# Tuning a nanobody against an ArnR1-like winged helix protein

The target is an ArnR1-like winged helix-turn-helix domain-containing protein from the TACK group.

Target sequence: MTSKMSSSKPDLYVVARIIKSLKEKNNVNKTSLATSTGLAYDKLIKYLDWMSKKGFIIFDDNCSVVLTEKGSEAYDELVRWIMKHVGQLKFPRLRAKT

Starting nanobody, numbered sequentially along its chain: EVQLLESGGGEVQPGGSLRLSCAASGFTFSDYPMSWYRQAPGKQREWVSVILTDGNRAYAESVKGRFTISRDNAKNTLYLQMSSLRAEDTAVYYCAKIDVIGGITRNDNVLYWGQGTLVTVKP

Modelled complex:
């Protein structure tokens, strides 16, 4: 199996987390978005590029990320699909006690 | 000659609704993204909304859920349905023809501006 394709297999929970932050934010520059999603900046940039190519977001002058209606609808469809076929929407438990 | 003629501005009470129109001519309307911008007195012109050639739409956070952009390619007309209007929505509203080069854009790719229509939300 190969997982080296550069933009072909986004983690859908990451996509959902990014869009959720965009729906809730009043200040959506890339740095702020990395902080609110908990993503490394380089990882966030790769996801935003993929999402832009899908029409889910638009950029202005590299400072702001704006969610499109297509992106908002994609989020709703993704959530509905997860609830229907997986049975619940949870972001993975990241804070295992050690 | 590209022409963009806005109409539908006027005075409205807070919480009210208003529909703006922009009649476009001099270019193939359906080939271009179109936007609304606004400029309040003493403020910089700001982006309000864009509609792309495939019908995808985006809104400034300040107007999400209250404003709806639409287009009728057969009539070469862009619309902005405004509802739940507030005092801060008072501005001159501008129709804008957007460059198709590359991706979606806000401010830097306006090819042509309309003359504007005044919307006043009375206190």
């Amino acid at each position: 199996m190969t997982s080296k394709m550069s933009s072909s297999k986004p983690d859908l929970y990451v996509v959902a987390r990014i869009i959720k932050s965009l729906k809730e934010k009043n200040n959506v520059n890339k740095t702020s978005l990395a902080t609110s999603t908990g993503l490394a900046y380089d990882k966030l940039i790769k996801y935003l590029d993929w999402m832009s190519k899908k029409g889910f977001i638009i950029f202005d002058d590299n400072c702001s990320v704006v969610l499109t209606e297509k992106g908002s609808e994609a989020y709703d469809e993704l959530v509905r699909w997860i609830m229907k076929h997986v049975g619940q929407l949870k972001f993975p438990r990241l804070r295992a006690k050690t | 000659e590209v022409q963009l003629l806005e109409s539908g501005g006027g005075e409205v009470q807070p919480g009210g609704s208003l529909r703006l129109s922009c009649a476009a001519s001099g270019f193939t309307f359906s080939d271009y993204p179109m936007s609304w911008y606004r400029q309040a007195p003493g403020k910089q012109r700001e982006w309000v909304s864009v509609i792309l050639t495939d019908g995808n739409r985006a809104y400034a956070e300040s107007v999400k859920g209250r404003f709806t952009i639409s287009r009728d390619n057969a009539k070469n007309t862009l619309y902005l349905q405004m509802s739940s209007l507030r005092a801060e929505d008072t501005a001159v509203y501008y129709c804008a023809k957007i460059d198709v080069i590359g991706g979606i854009t806000r401010n830097d790719n306006v090819l042509y501006w309309g003359q504007g229509t005044l919307v006043t939300v009375k206190p």

Every structure and binding outcome here is computed, and none has been measured.

## The CDR2 contacts

Round 1. The starting nanobody is the current lead. Its N56 hydrogen-bonds to target T68 and the backbone of G55 and K70, and rests against T68 and K70. Is the nanobody predicted to bind worse after the replacement N56->Q?

Result: Yes, it is predicted to bind far worse. No reliable bound arrangement emerges. Glutamine keeps the amide but adds a carbon, probably pushing that group past its partners.

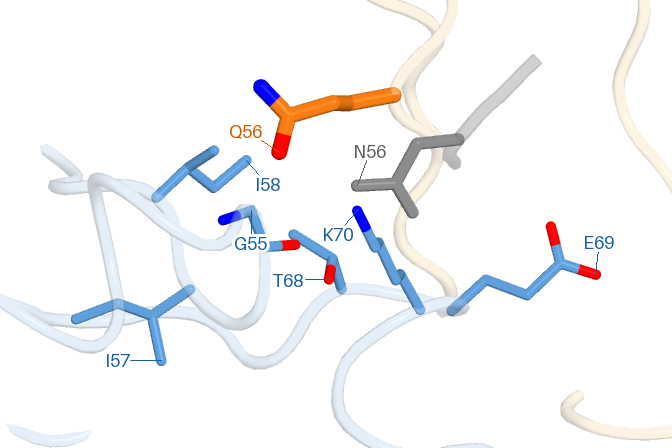
N56->Q near target G55, T68 and K70, with the old side chain gray, the new one orange and target residues blue. These views use one predicted model apiece and draw its polar contacts as dashes; some don't hold up in repeat predictions, and the text doesn't count them.

Round 2. Binder R57 lies against target E69, forming a salt bridge and a backbone-to-backbone hydrogen bond. If R57->I were made, would predicted binding suffer?

Result: Yes, it is expected to suffer badly. The complex becomes uncertain, plausibly because a branched hydrocarbon offers nothing to the glutamate's charge.

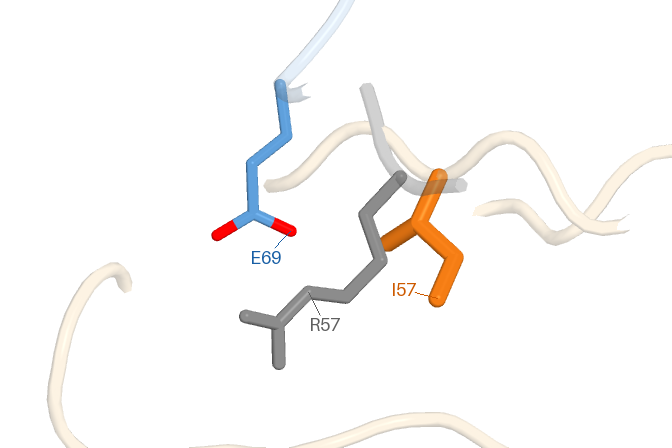
R57->I beside target E69.

Round 3. Binder A58 nestles against target I58 and T68. Rank A58->T against the current lead: which is predicted to bind more strongly?

Result: The current lead, by a wide computed margin. The variant has no dependable placement, suggesting that threonine is too bulky for the space alanine fills.

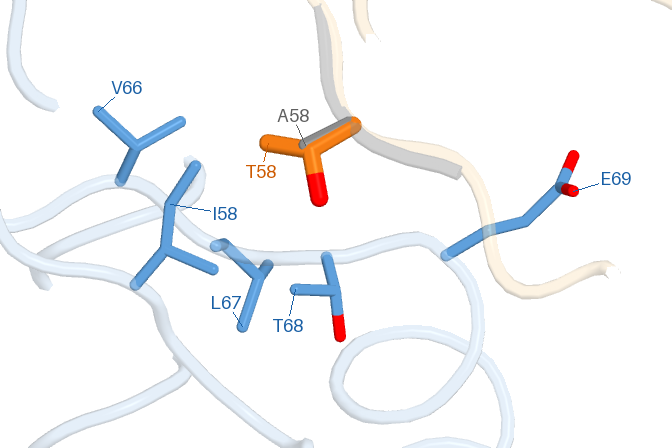
A58->T, overlaid on the lead's pose, near target I58 and T68.

## Between CDR3 and CDR2

Round 4. In CDR3, binder R106 only grazes target D60. If R106->N were made, would you expect a stronger or weaker binder?

Result: Weaker, in the prediction, with no trustworthy fit. Losing a positive charge near an acidic patch may matter, but so faint a contact does not settle the cause.

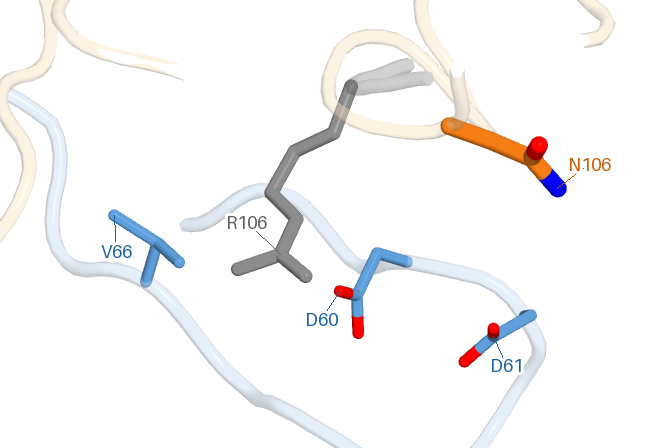
R106->N, overlaid on the lead's pose, near target D60 and D61.

Round 5. Binder R57 pairs with target E69, while binder A58 meets target I58 and T68. True or false: R57->H with A58->G would boost predicted affinity?

Result: False; predicted affinity falls steeply. The binding geometry is unresolved. Histidine is mostly uncharged and glycine lacks alanine's methyl group, so either or both could be responsible.

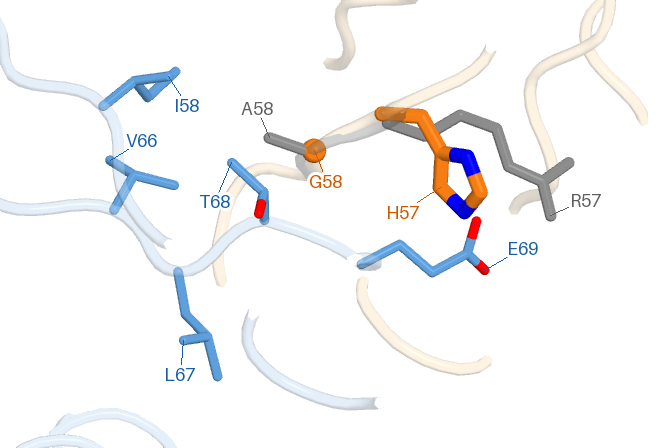
R57->H and A58->G, overlaid on the lead's pose, near target I58, T68 and E69.

Round 6. Binder T105 just brushes target F59. Is the nanobody predicted to bind worse after T105->S?

Result: No, it is predicted to bind about the same, and the lead keeps threonine. Serine skims target F59, D60 and D61, apparently exchanging one marginal fit for another.

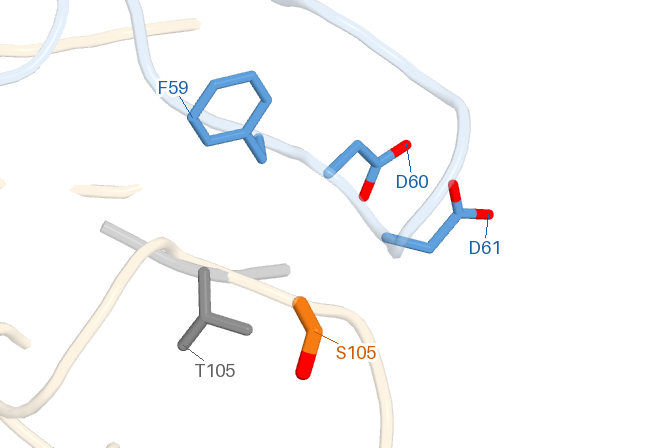
T105->S near target F59, D60 and D61, with the old binder overlaid on the new pose.

Round 7. Binder N56 hydrogen-bonds to target G55, T68 and K70. If N56->G were made, would predicted binding suffer?

Result: Yes, modelled binding suffers greatly. No convincing complex forms, probably because glycine has no side chain to supply those bonds.

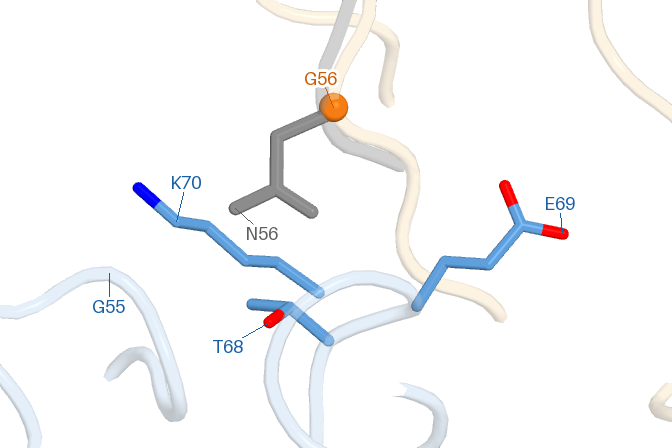
N56->G, overlaid on the lead's pose, near target G55, T68 and K70.

## CDR3 and the target strand

Round 8. Binder I104 and T105 each make only glancing contact with target F59. Rank I104->D with T105->V against the current lead: which is predicted to bind more strongly?

Result: The variant is predicted to be stronger and becomes the current lead. Binder D104 rests on target F59, and binder R106 now meets target D61. Binder V105 lies against target I58 and D60, and its backbone hydrogen-bonds to that of F59. Valine favors an extended backbone, which may help the loop pair with this strand, but the round cannot separate the two replacements.

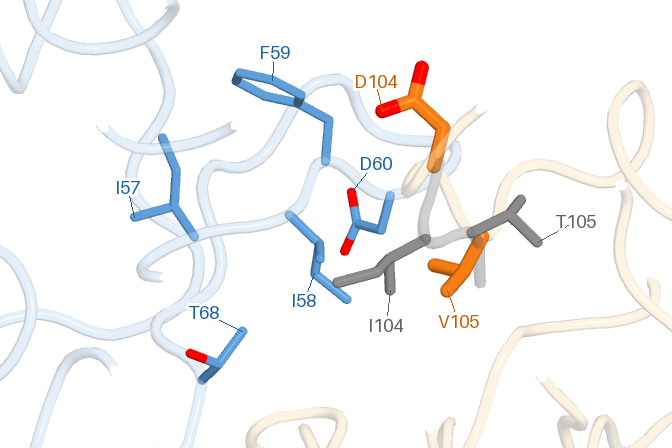
I104->D and T105->V beside target I58, F59 and D60.

Round 9. Binder N107 touches target D61 and makes a backbone hydrogen bond to it. If N107->V were made, would you expect a stronger or weaker binder?

Result: Stronger, as computed, so V107 joins the current lead. It bonds backbone to backbone with target F59 and leans on target D60, which binder V105 no longer packs against. Binder D104 gains a hydrogen bond to target S52, and binder D108 reaches target D61. The added valine seems to extend the strand pairing.

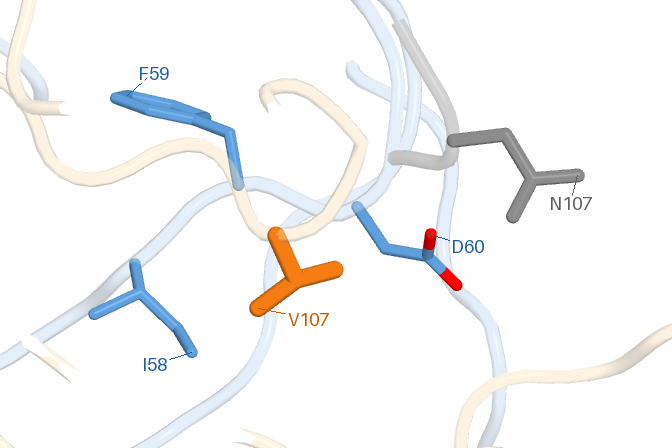
N107->V near target I58, F59 and D60, with the old binder overlaid on the new pose.

## Charges around CDR2

Round 10. Binder N56 retains its hydrogen bonds to target T68 and the backbone of G55 and K70. True or false: N56->D would boost predicted affinity?

Result: False; computed affinity drops sharply, and the nanobody cannot be placed reliably. Aspartate has nearly the same shape, but its charged side chain cannot donate a hydrogen bond, which this site probably requires.

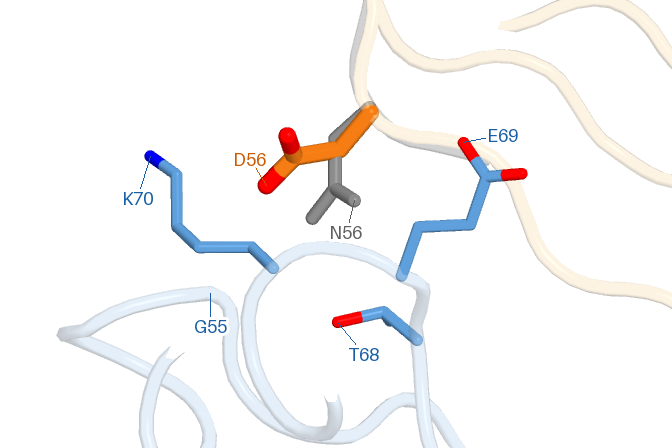
N56->D, overlaid on the lead's pose, near target G55, T68 and K70.

Round 11. Binder R57 holds target E69 through both side chain and backbone. Is the nanobody predicted to bind worse after R57->N?

Result: Yes, it is predicted to bind worse. The backbone hydrogen bond survives, but the salt bridge and packing disappear. Arginine's length and charge therefore seem to add something the backbone alone cannot.

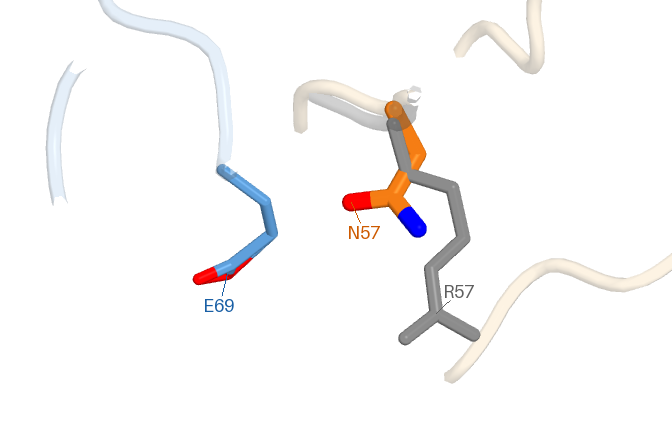
R57->N beside target E69.

Round 12. Binder D54 forms a salt bridge with target K70. If D54->N were made, would predicted binding suffer?

Result: Yes, it is predicted to suffer severely, leaving the bound position in doubt. Asparagine preserves the size while removing the charge, which points to the salt bridge as the important feature.

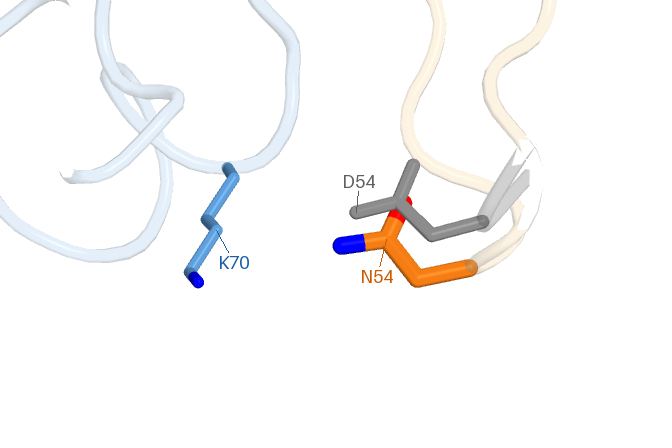
D54->N beside target K70.

## Side chains around target F59

Round 13. Binder V107 pairs with the backbone of target F59 and contacts D60. Rank V107->Y against the current lead: which is predicted to bind more strongly?

Result: The current lead is predicted to bind more strongly. Tyrosine reaches target I58 but loses both earlier contacts. Accommodating its ring may pull the loop away from the strand.

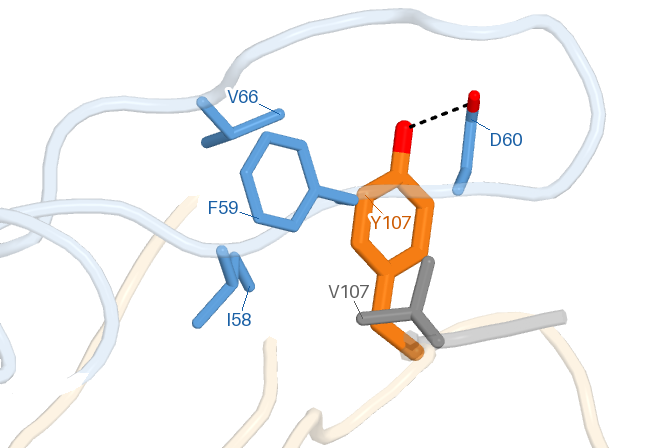
V107->Y near target I58, F59 and D60.

Round 14. Binder D104 touches target F59, hydrogen-bonds to S52 and sits near D49. If D104->I were made, would you expect a stronger or weaker binder?

Result: Stronger, by prediction, so the current lead takes back the starting isoleucine. It keeps the contact with target F59 and gives up the bond to S52. Ending the repulsion from target D49 and offering the ring a nonpolar neighbor probably outweigh that loss. This hints that V105 drove the gain in round 8, although position 107 has changed since.

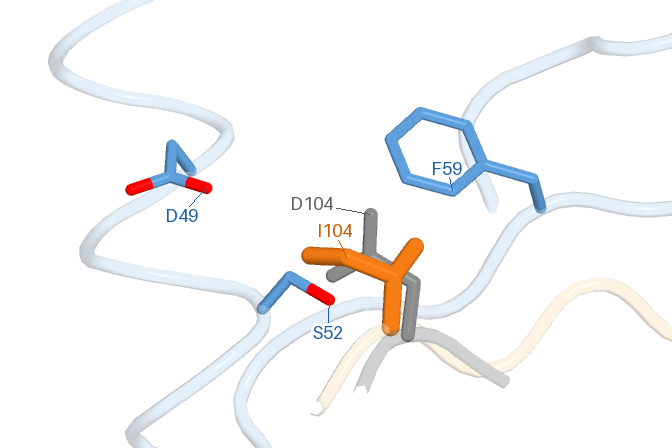
D104->I near target D49, S52 and F59.

## CDR2 beside target T68 and K70

Round 15. Binder N56 sits against target T68 and K70, hydrogen-bonding to both and to G55. True or false: N56->W would boost predicted affinity?

Result: False; expected affinity plunges. No credible fit is found. Tryptophan can donate a hydrogen bond, but its rings probably cannot reproduce the small amide's geometry.

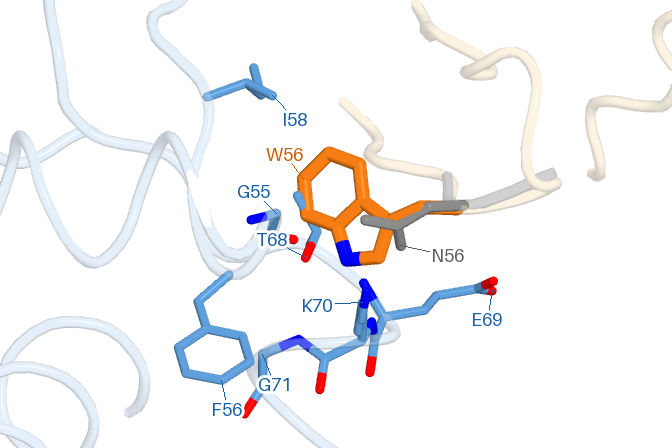
N56->W, overlaid on the lead's pose, near target G55, T68 and K70.

Round 16. Binder N56 bonds to target G55, T68 and K70, and binder R57 to target E69. Is the nanobody predicted to bind worse after N56->Y with R57->S?

Result: Yes, far worse in the prediction, with no settled orientation. The amide and the positive charge vanish together, so their shares of the damage cannot be assigned.

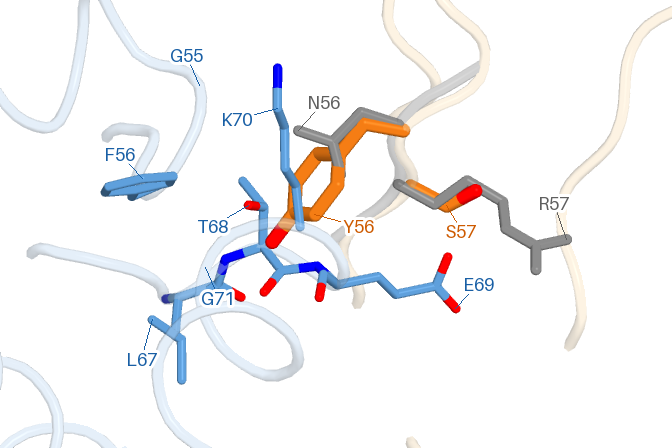
N56->Y and R57->S, overlaid on the lead's pose, near target G55, T68, E69 and K70.

Round 17. Binder N56 links target G55, T68 and K70, close to the acidic E69. If N56->R were made, would predicted binding suffer?

Result: Yes, computed binding suffers heavily, and the complex is poorly defined. Arginine is rich in hydrogen-bond donors, but likely carries them too far out for this site.

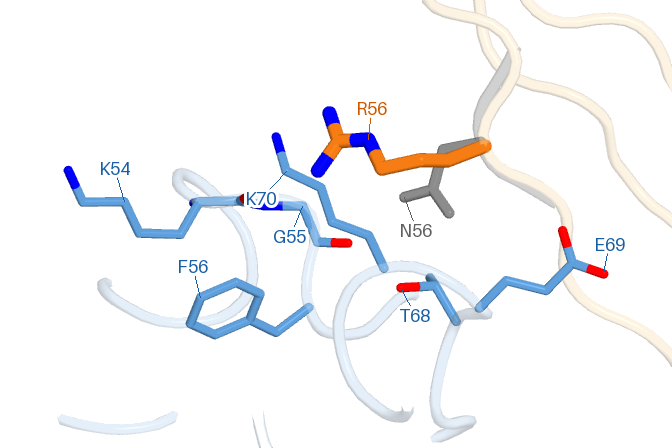
N56->R, overlaid on the lead's pose, near target G55, E69 and K70.

## CDR3 beside target I58 and F59

Round 18. Binder I104 rests on target F59, while binder V105 contacts target I58 and bonds to the F59 backbone. Rank I104->Y with V105->W against the current lead: which is predicted to bind more strongly?

Result: The current lead, by a large predicted margin. Binder Y104 meets target S52 instead of F59, and binder W105 keeps the backbone bond but loses target I58. The rings may be too large to lie snugly here, though neither can be blamed individually.

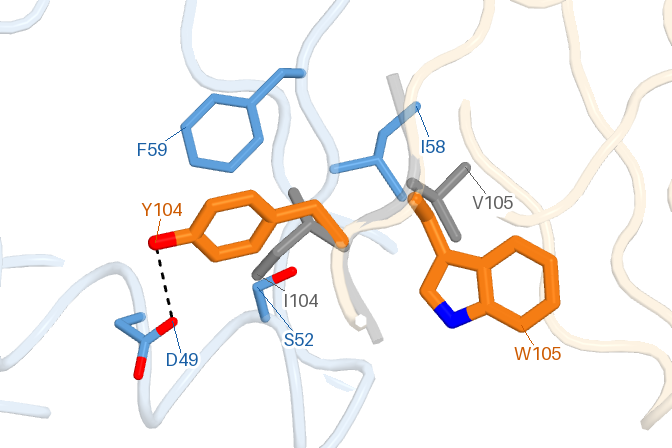
I104->Y and V105->W near target S52, I58 and F59.

## What this target wants from a binder

The best design is the lead from round 14. It differs from the start by T105->V and N107->V and is predicted to bind far better, with a confidently modelled interface.

Final sequence: EVQLLESGGGEVQPGGSLRLSCAASGFTFSDYPMSWYRQAPGKQREWVSVILTDGNRAYAESVKGRFTISRDNAKNTLYLQMSSLRAEDTAVYYCAKIDVIGGIVRVDNVLYWGQGTLVTVKP

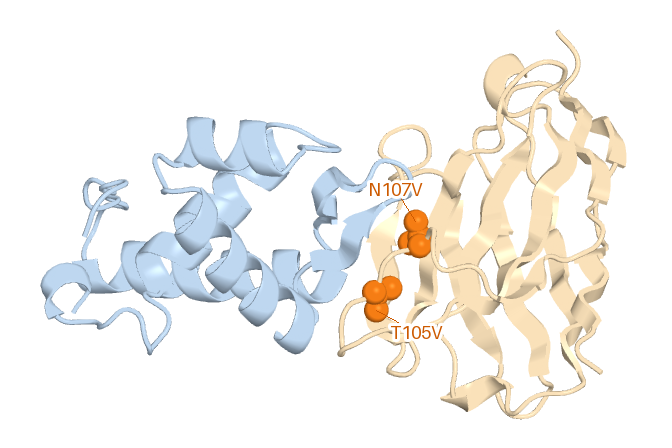
The final complex, with the target pale blue, the binder pale orange and side chains that differ from the start as orange spheres.

In the binder's CDR2, the predictions favor exact polar matches. N56 supplies a short, neutral amide to target G55, T68 and K70, and every alternative tried fares far worse. Binder position 54 calls for a negative charge facing target K70, position 57 for a long, positive side chain facing target E69, and position 58 for a small alanine against target I58 and T68.

In CDR3, they favor branched, nonpolar side chains: isoleucine at 104 against target F59, and valines at 105 and 107, whose backbones pair with that same residue. Arginine is preferred to asparagine at 106. Binder D108 and framework residues W47, V50 and E61 also touch the target, but no round tests them.

The predictions argue against removing the CDR2 charges, resizing binder positions 56 and 58, placing an acid near target D49, or crowding the paired stretch of CDR3 with large aromatic rings.